Designing a nanobody against a legume DnaJ-like protein

The target is DnaJ-like subfamily C member 7 from the legume family, Fabaceae, and the sequence here may be just one domain of it. The site is a largely helical surface with an adjoining loop, mixing charged and hydrophobic side chains.

Target sequence: MATIVHNMKAYCVGRELVEKLKKAIDRGNQAYKDGDLSKAEDFYTLGINSVPPSERPGCWIKPLLQCYSNRRTTRMGFGRIREALGDCLMAAALDP

Starting nanobody: EVQLVESGGGLVQAGGSLRLSCVASGITLSDNSLAWYRQPPGNERDWVATIFKEATEYADSVKGRFTVSRDNAKNTLYLQMNSLEPEDTATYYCWDENRDIWGQGTLVTVSS

Predicted structure:
């Protein structure tokens, strides 16, 4: 119902989403430092996928942008330029 | 139609173990980002664990005790729950994060 959707996750999803994104960034960064670019990409993607399609930008926008930025860098390290460009475009759409 | 169906819930003593399953039909889980959530009685739904490919992450309250995994051949997501505590009592839901589809839930009751 509209009240359940509107009310149930508006506040808690924001806080939990920040937690999920921060954990993903930390694990991705560690994998990147270890030279495992594939694992790094997967963790940044895990964070990005945590944002529901219908969710509006909120307190989690900054860590979401960080996931896109770090995944772009990782993809550049693979030589996956088109995929990295996609991450740039998503980040630009979120923070014009 | 696309469905996620959880099973494996029940009554278990504190310290015990339980494995939950979430079987998907109408979709293939192999490339999806999948999560477990739980809703304790009278409380809001809380994140438990997430898996994407081989990447896994857990809420602090369950880390070290719970393990999320998937079996792509069976199109099934699992949650292995060990060292269960009464505060783990909840209805557990699986969620396909890519499609925003939830299962109906399976009840886990942990008695002291």
């Amino acid at each position: 119902m509209a009240t359940i959707v509107h009310n149930m996750k508006a506040y808690c999803v924001g806080r939990e989403l920040v937690e999920k994104l921060k954990k993903a960034i930390d694990r991705g960064n560690q994998a990147y430092k270890d030279g495992d670019l594939s694992k790094a990409e997967d963790f940044y993607t895990l964070g990005i996928n945590s944002v529901p399609p219908s969710e509006r930008p909120g307190c989690w926008i900054k860590p979401l942008l960080q996931c896109y930025s770090n995944r772009r860098t990782t993809r550049m390290g693979f030589g996956r330029i088109r995929e990295a460009l996609g991450d740039c475009l998503m980040a630009a759409a979120l923070d014009p | 139609e696309v469905q996620l169906v959880e099973s494996g819930g029940g009554l278990v003593q504190a310290g015990g173990s339980l494995r939950l399953s979430c079987v998907a039909s109408g979709i293939t889980l192999s490339d999806n980002s999948l999560a477990w959530y739980r809703q304790p009685p009278g409380n809001e739904r809380d994140w438990v664990a997430t898996i994407f490919k081989e990447a896994t992450e857990y809420a602090d309250s369950v880390k070290g005790r719970f393990t999320v995994s998937r079996d792509n051949a069976k199109n099934t997501l699992y949650l292995q729950m060990n060292s269960l505590e009464p505060e783990d009592t909840a209805t557990y839901y699986c969620w396909d994060e890519n499609r925003d589809i939830w299962g109906q839930g399976t009840l886990v009751t942990v008695s002291s």

Residues are numbered sequentially along each chain, not by an antibody scheme. Every complex described here is a model, and every binding outcome is a prediction drawn from it rather than a measurement. Each trial modifies the current lead, initially the starting nanobody, and is judged against it.

What does N to Y at position 98, in CDR3, do? Predicted affinity falls. The binder's N98 only grazes the target's N49, and the tyrosine finds no lasting partner. So small a contact does not really explain the loss.

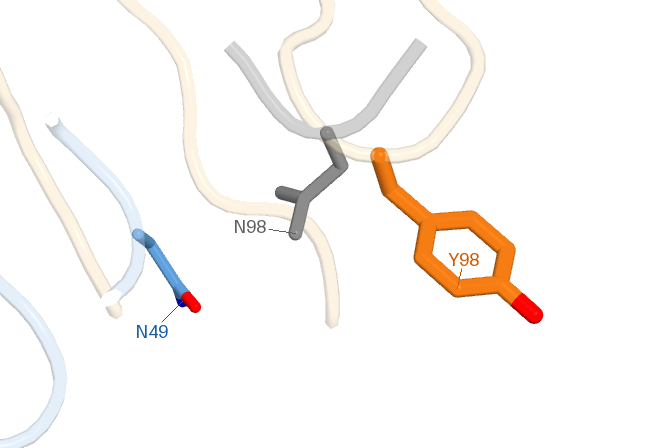
N to Y at 98 near the target's N49, with the old side chain gray, the new one orange and target residues blue. The close-ups each come from a single predicted structure, whose polar contacts are dashed; the description keeps to bonds found in a majority of the models.

How about E to Y at position 57, in CDR2, with N to G at 98? The pair scores far below the current lead, with no reliable placement on the target. The binder's E57 had rested against the target's K23 and formed a salt bridge with R27. Tyrosine lacks that charge and glycine may loosen CDR3, but the effects cannot be separated.

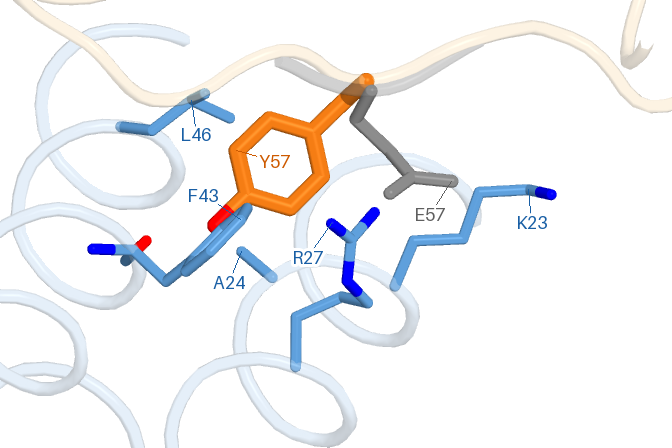
E to Y at 57, overlaid on the earlier pose, beside target K23, R27 and F43.

What comes of S to V at position 33, in CDR1? The calculation strongly disfavors it. The serine lay against the target's N49, and with valine the model settles on no convincing arrangement. Valine trades a hydroxyl for branched hydrocarbon, which this version of the interface may not accommodate.

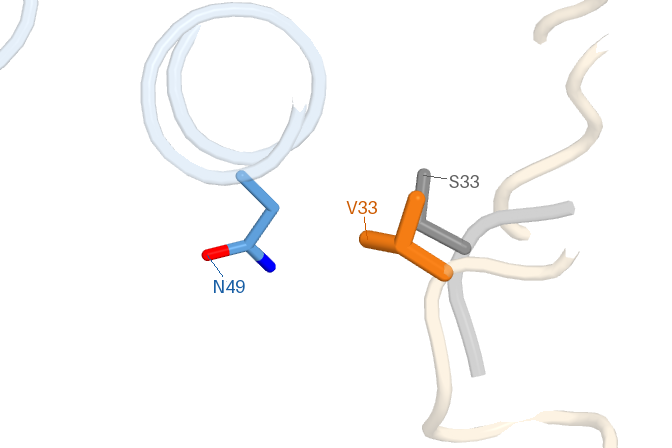
S to V at 33 beside the target's N49.

Does anything follow from W to F at position 95 and E to D at 97, both in CDR3? The modelled interface deteriorates. The binder's D97 keeps the salt bridge to the target's K20 and also touches N49, while F95 loses tryptophan's contact with the target's P52. Proline sits well against broad aromatic rings, so the smaller ring is a plausible, though unisolated, cause.

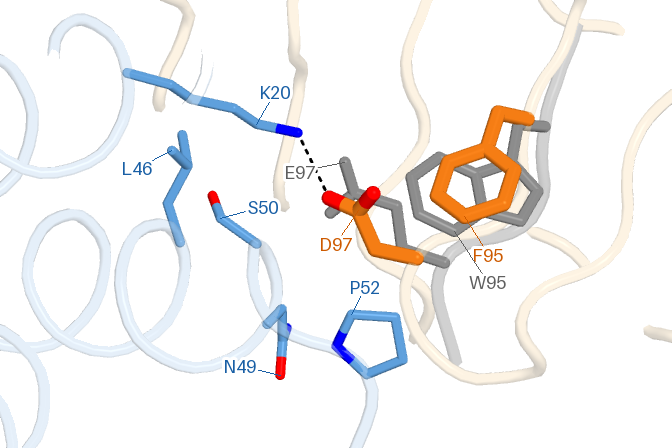
W to F at 95 and E to D at 97, with target K20, N49 and P52.

What about S to N at position 33, T to D at 56 and D to G at 100? This variant is predicted to bind much more weakly and has no dependable pose. The changes span all three CDRs, at residues that touched the target's N49, made a backbone hydrogen bond with R27 and brushed P53, respectively. None can be singled out.

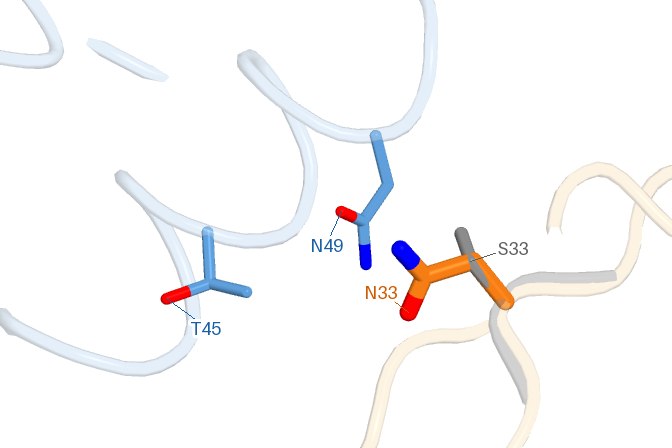
S to N at 33, overlaid on the earlier pose, near target T45 and N49.

How does the binder respond to E to S at position 97 and N to D at 98? Predicted affinity drops sharply, and the docking becomes uncertain. Serine gives up the salt bridge to the target's K20, while the acid moves to a position that barely reached N49. That shift of charge may matter, though neither change is tested alone.

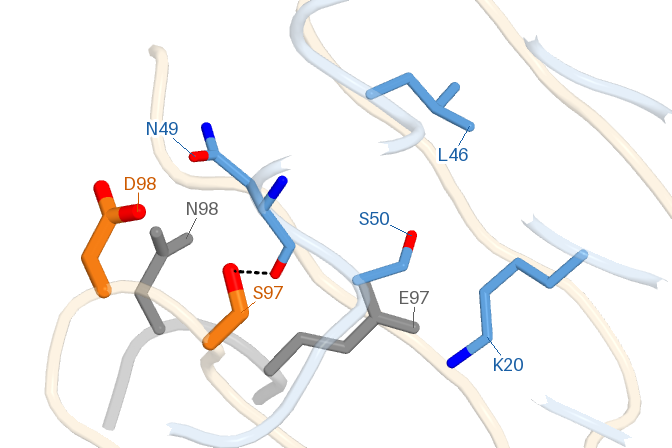
E to S at 97 and N to D at 98, with target K20 and N49.

What happens with F to L at position 52 and E to I at 57, both in CDR2? The design scores far below the current lead, with no clear binding mode. The binder's F52 had covered the target's D42, T45 and L46, and leucine offers less flat surface for that job. Isoleucine also removes the charge that paired with the target's R27, so either could contribute.

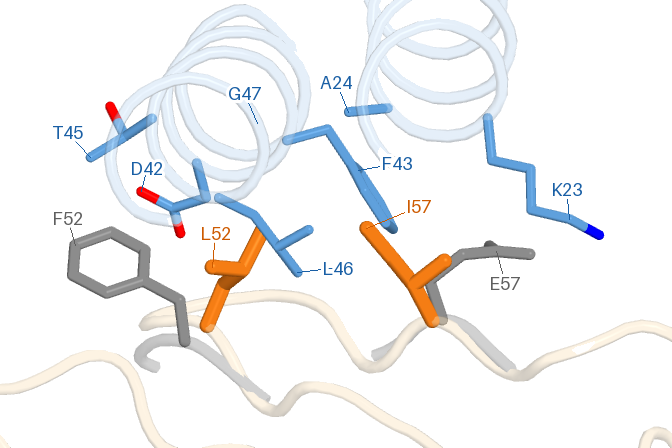
F to L at 52 and E to I at 57, overlaid on the earlier pose, with target K23, D42, T45 and L46.

And F to R at position 52 with Y to G at 58? The modelled interface deteriorates badly, leaving no trustworthy pose. Arginine might pair with the target's D42, but it seems a poor substitute for a ring beside L46. Glycine could also loosen the binder's backbone where Y58 hydrogen-bonded to the target's K23.

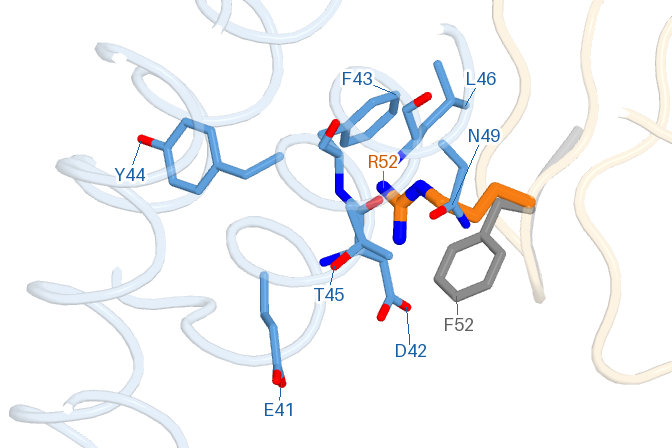
F to R at 52, overlaid on the earlier pose, near target D42, T45 and L46.

Where do S to Q at position 33, F to R at 52 and A to K at 59 take the design? It is strongly disfavored by the calculation, which cannot place it with confidence. Besides losing the ring at 52, the binder gains longer side chains where it met the target's N49 and skimmed E19. Crowding is possible, but the contacts cannot confirm it.

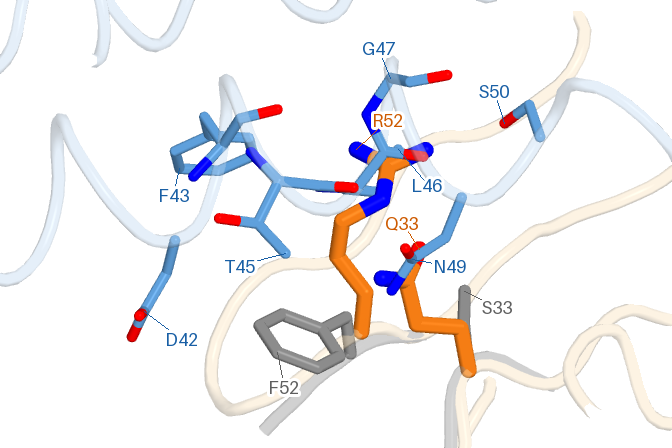
F to R at 52 and S to Q at 33, overlaid on the earlier pose, with target D42, L46 and N49.

What is the effect of K to S at position 53, in CDR2? Predicted affinity falls steeply, and no reliable complex emerges. The lysine lay against the target's D42. Since this is the only change, it suggests that a long, positive side chain matters beside that acid.

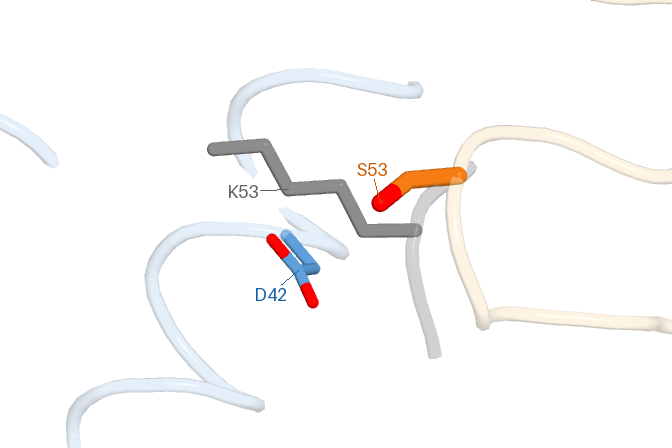
K to S at 53 beside the target's D42.

How does T to I at position 50, in CDR2, fare? It is predicted to bind more weakly. Isoleucine keeps threonine's contact with the target's L46 and reaches K20, and the binder's S33 gains a hydrogen bond to N49. However, the binder's framework residue W47 loses its backbone hydrogen bond with the target's E16, perhaps because the extra bulk nudges the surfaces apart.

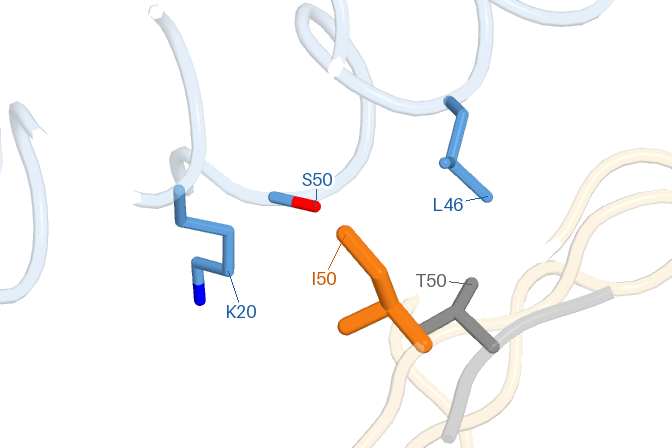
T to I at 50, with target K20, L46 and S50.

What of F to W at position 52, Y to R at 58 and N to A at 98? The combination scores far below the current lead, and its position on the target is unresolved. Tryptophan stays aromatic but may be too large for the spot over the target's D42, T45 and L46. The other changes, at residues that met K23 and N49, cloud that reading.

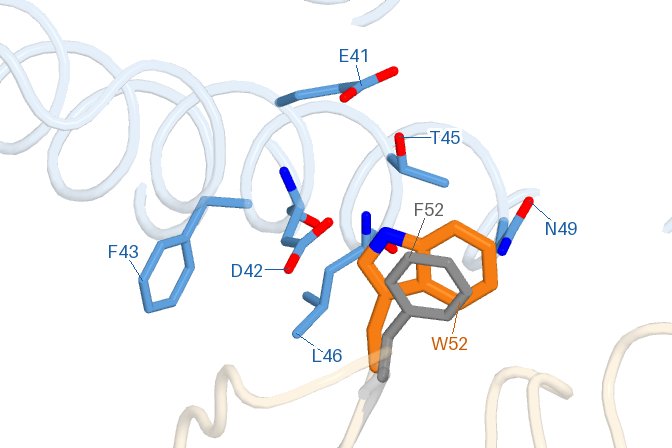
F to W at 52, overlaid on the earlier pose, near target D42, T45 and L46.

What does A to V at position 55, in CDR2, bring? The modelled interface improves, and this becomes the current lead. Valine touches the target's D42 and F43 just as alanine did, and the binder's E97 now also meets S50. Two extra methyl groups probably make a snugger fit against the F43 ring.

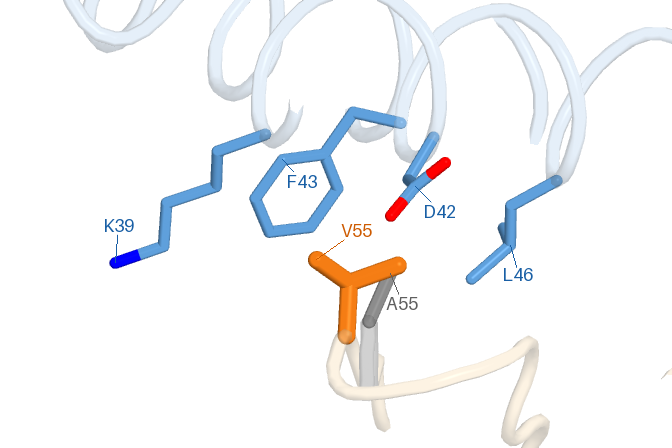
A to V at 55, with target K39, D42, F43 and L46.

What results from S to V at position 33 with E to L at 57? Predicted affinity falls, so neither is kept. Valine adds the target's L46 to its N49 contact, and leucine exchanges the R27 salt bridge for a spread across K23, A24, R27, F43 and L46. But the pose shifts: the binder's Y58 loses its backbone hydrogen bond with K23, and E97 leaves N49 while gaining a hydrogen bond to S50. The added hydrophobic contact apparently does not pay for the rearrangement.

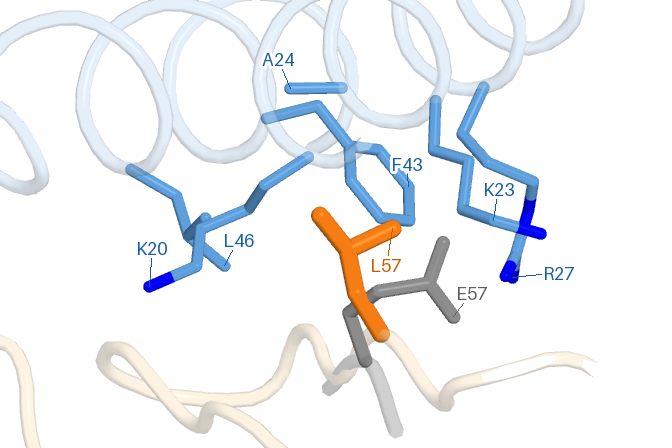
E to L at 57, with target K23, A24, R27, F43 and L46.

How do K to R at position 53, E to L at 57 and E to S at 97 play out? The trio is predicted to bind more tightly, and all three join V55 in the current lead. Arginine keeps the salt bridge that lysine was making with the target's D42, while leucine lies against K23, A24, F43 and L46. Serine trades the K20 salt bridge for a hydrogen bond to the target's N49 backbone.

Elsewhere, the binder's S33 gains a hydrogen bond to N49, Y58 loses its bond to K23, and a likely repulsion between the binder's D46 and the target's E16 disappears. Both L57 and S97 appeared in disfavored variants earlier, so the credit belongs to the combination.

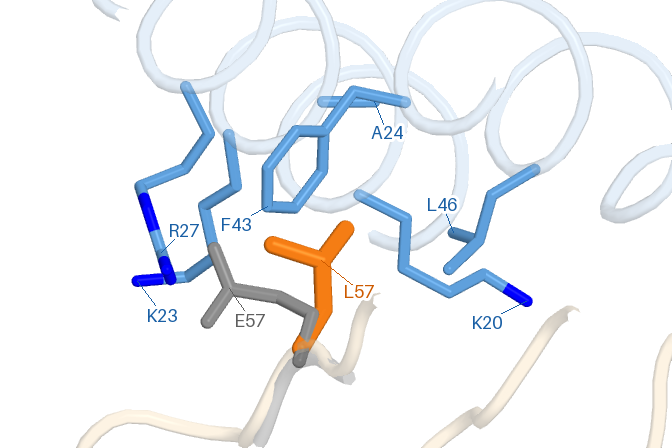
E to L at 57 among target K20, K23, A24, F43 and L46.

What about S to V at position 33 with R to S at 99, in CDR3? Predicted affinity rises, and both are carried forward. Valine gives up the hydrogen bond to the target's N49 but touches both N49 and L46, and the binder's W95 gains contact with S50. Position 99 has no consistent target contact before or after, though an indirect effect is possible. Given the earlier trials, valine's value at 33 seems to depend on the rest of the binder.

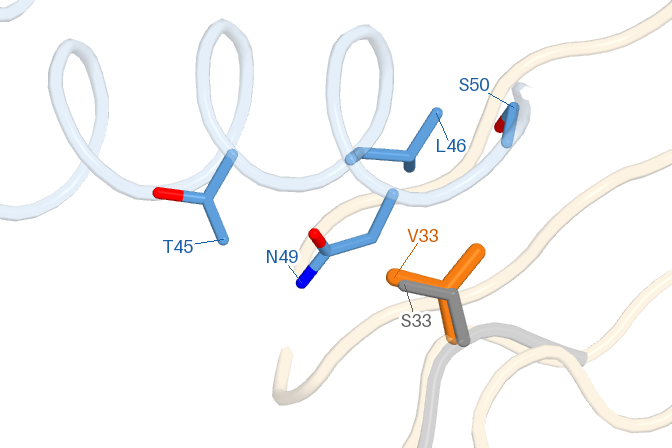
S to V at 33, with the old binder laid onto the new pose, near target L46, N49 and S50.

What happens with A to F at position 35, in CDR1, T to I at 50 and A to S at 59? The modelled interface deteriorates sharply. Phenylalanine newly reaches the target's K20 and S50, isoleucine adds K20 to L46, and position 59 stays out of contact. The binder's S97 regains a hydrogen bond to the N49 backbone, but W95 loses S50 and W47 again loses its bond with E16. Overfilling the space near the target's K20 is a reasonable inference.

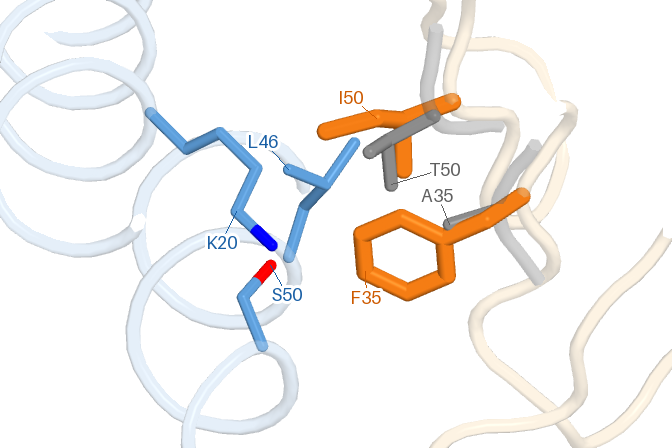
A to F at 35 and T to I at 50, with target K20, L46 and S50.

What does V to Y at position 33 do? It scores far below the current lead. Tyrosine keeps the target's L46 and N49 and extends to S50, which the binder's W95 then no longer touches. The large ring may be competing with its neighbor for room.

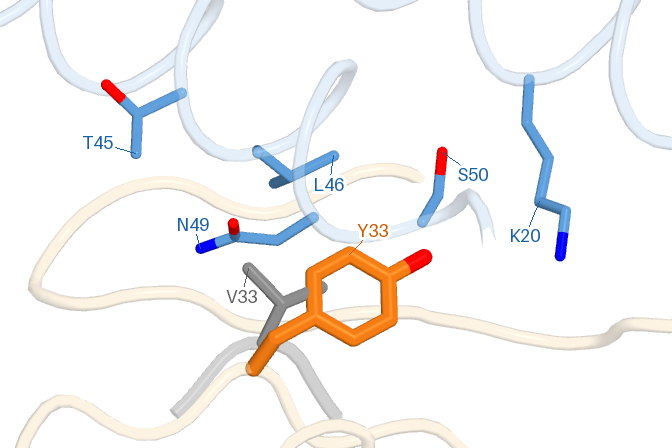
V to Y at 33, with target L46, N49 and S50.

The best design overall carries V33, R53, V55, L57, S97 and S99. It has a confidently modelled interface and is predicted to bind far more tightly than the starting nanobody.

Final nanobody: EVQLVESGGGLVQAGGSLRLSCVASGITLSDNVLAWYRQPPGNERDWVATIFREVTLYADSVKGRFTVSRDNAKNTLYLQMNSLEPEDTATYYCWDSNSDIWGQGTLVTVSS

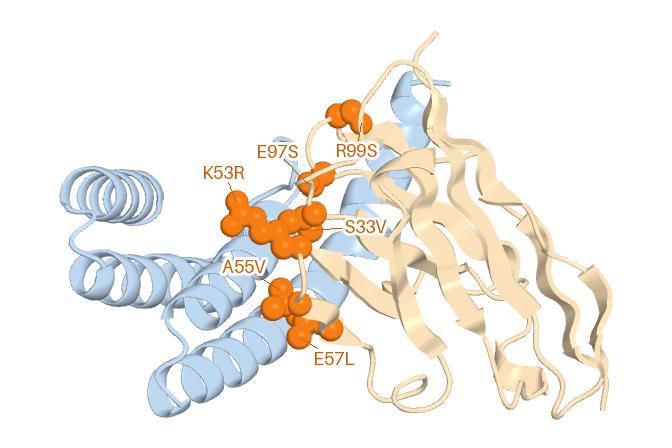
The final complex, with the target pale blue, the binder pale orange and side chains that differ from the start shown as orange spheres.

For this target, the predictions favor a CDR2 that fits closely around its D42, F43 and L46. That means a long, positive side chain at binder position 53 for D42, valine at 55 against K39, D42 and F43, and a compact threonine at 50. Phenylalanine at 52 is worth keeping, although its replacements were never tried alone. Leucine at 57, toward F43 and L46, and valine at 33, toward L46 and N49, are favored only in the right combination.

Around that core, the preferred model has the binder's W95 against the target's S50 and P52, D100 against P53, and a backbone hydrogen bond between T56 and R27. The framework contributes too, with Y37 hydrogen-bonded to the target's K20, D60 paired with K23, and W47 lying along E16, K20 and K23. The calculations argue against serine at 53, tyrosine at 33 or 98, and extra bulk at 50, alone or alongside a large residue at 35. They favor modest additions that leave neighboring contacts in place over larger side chains that simply touch more of the target.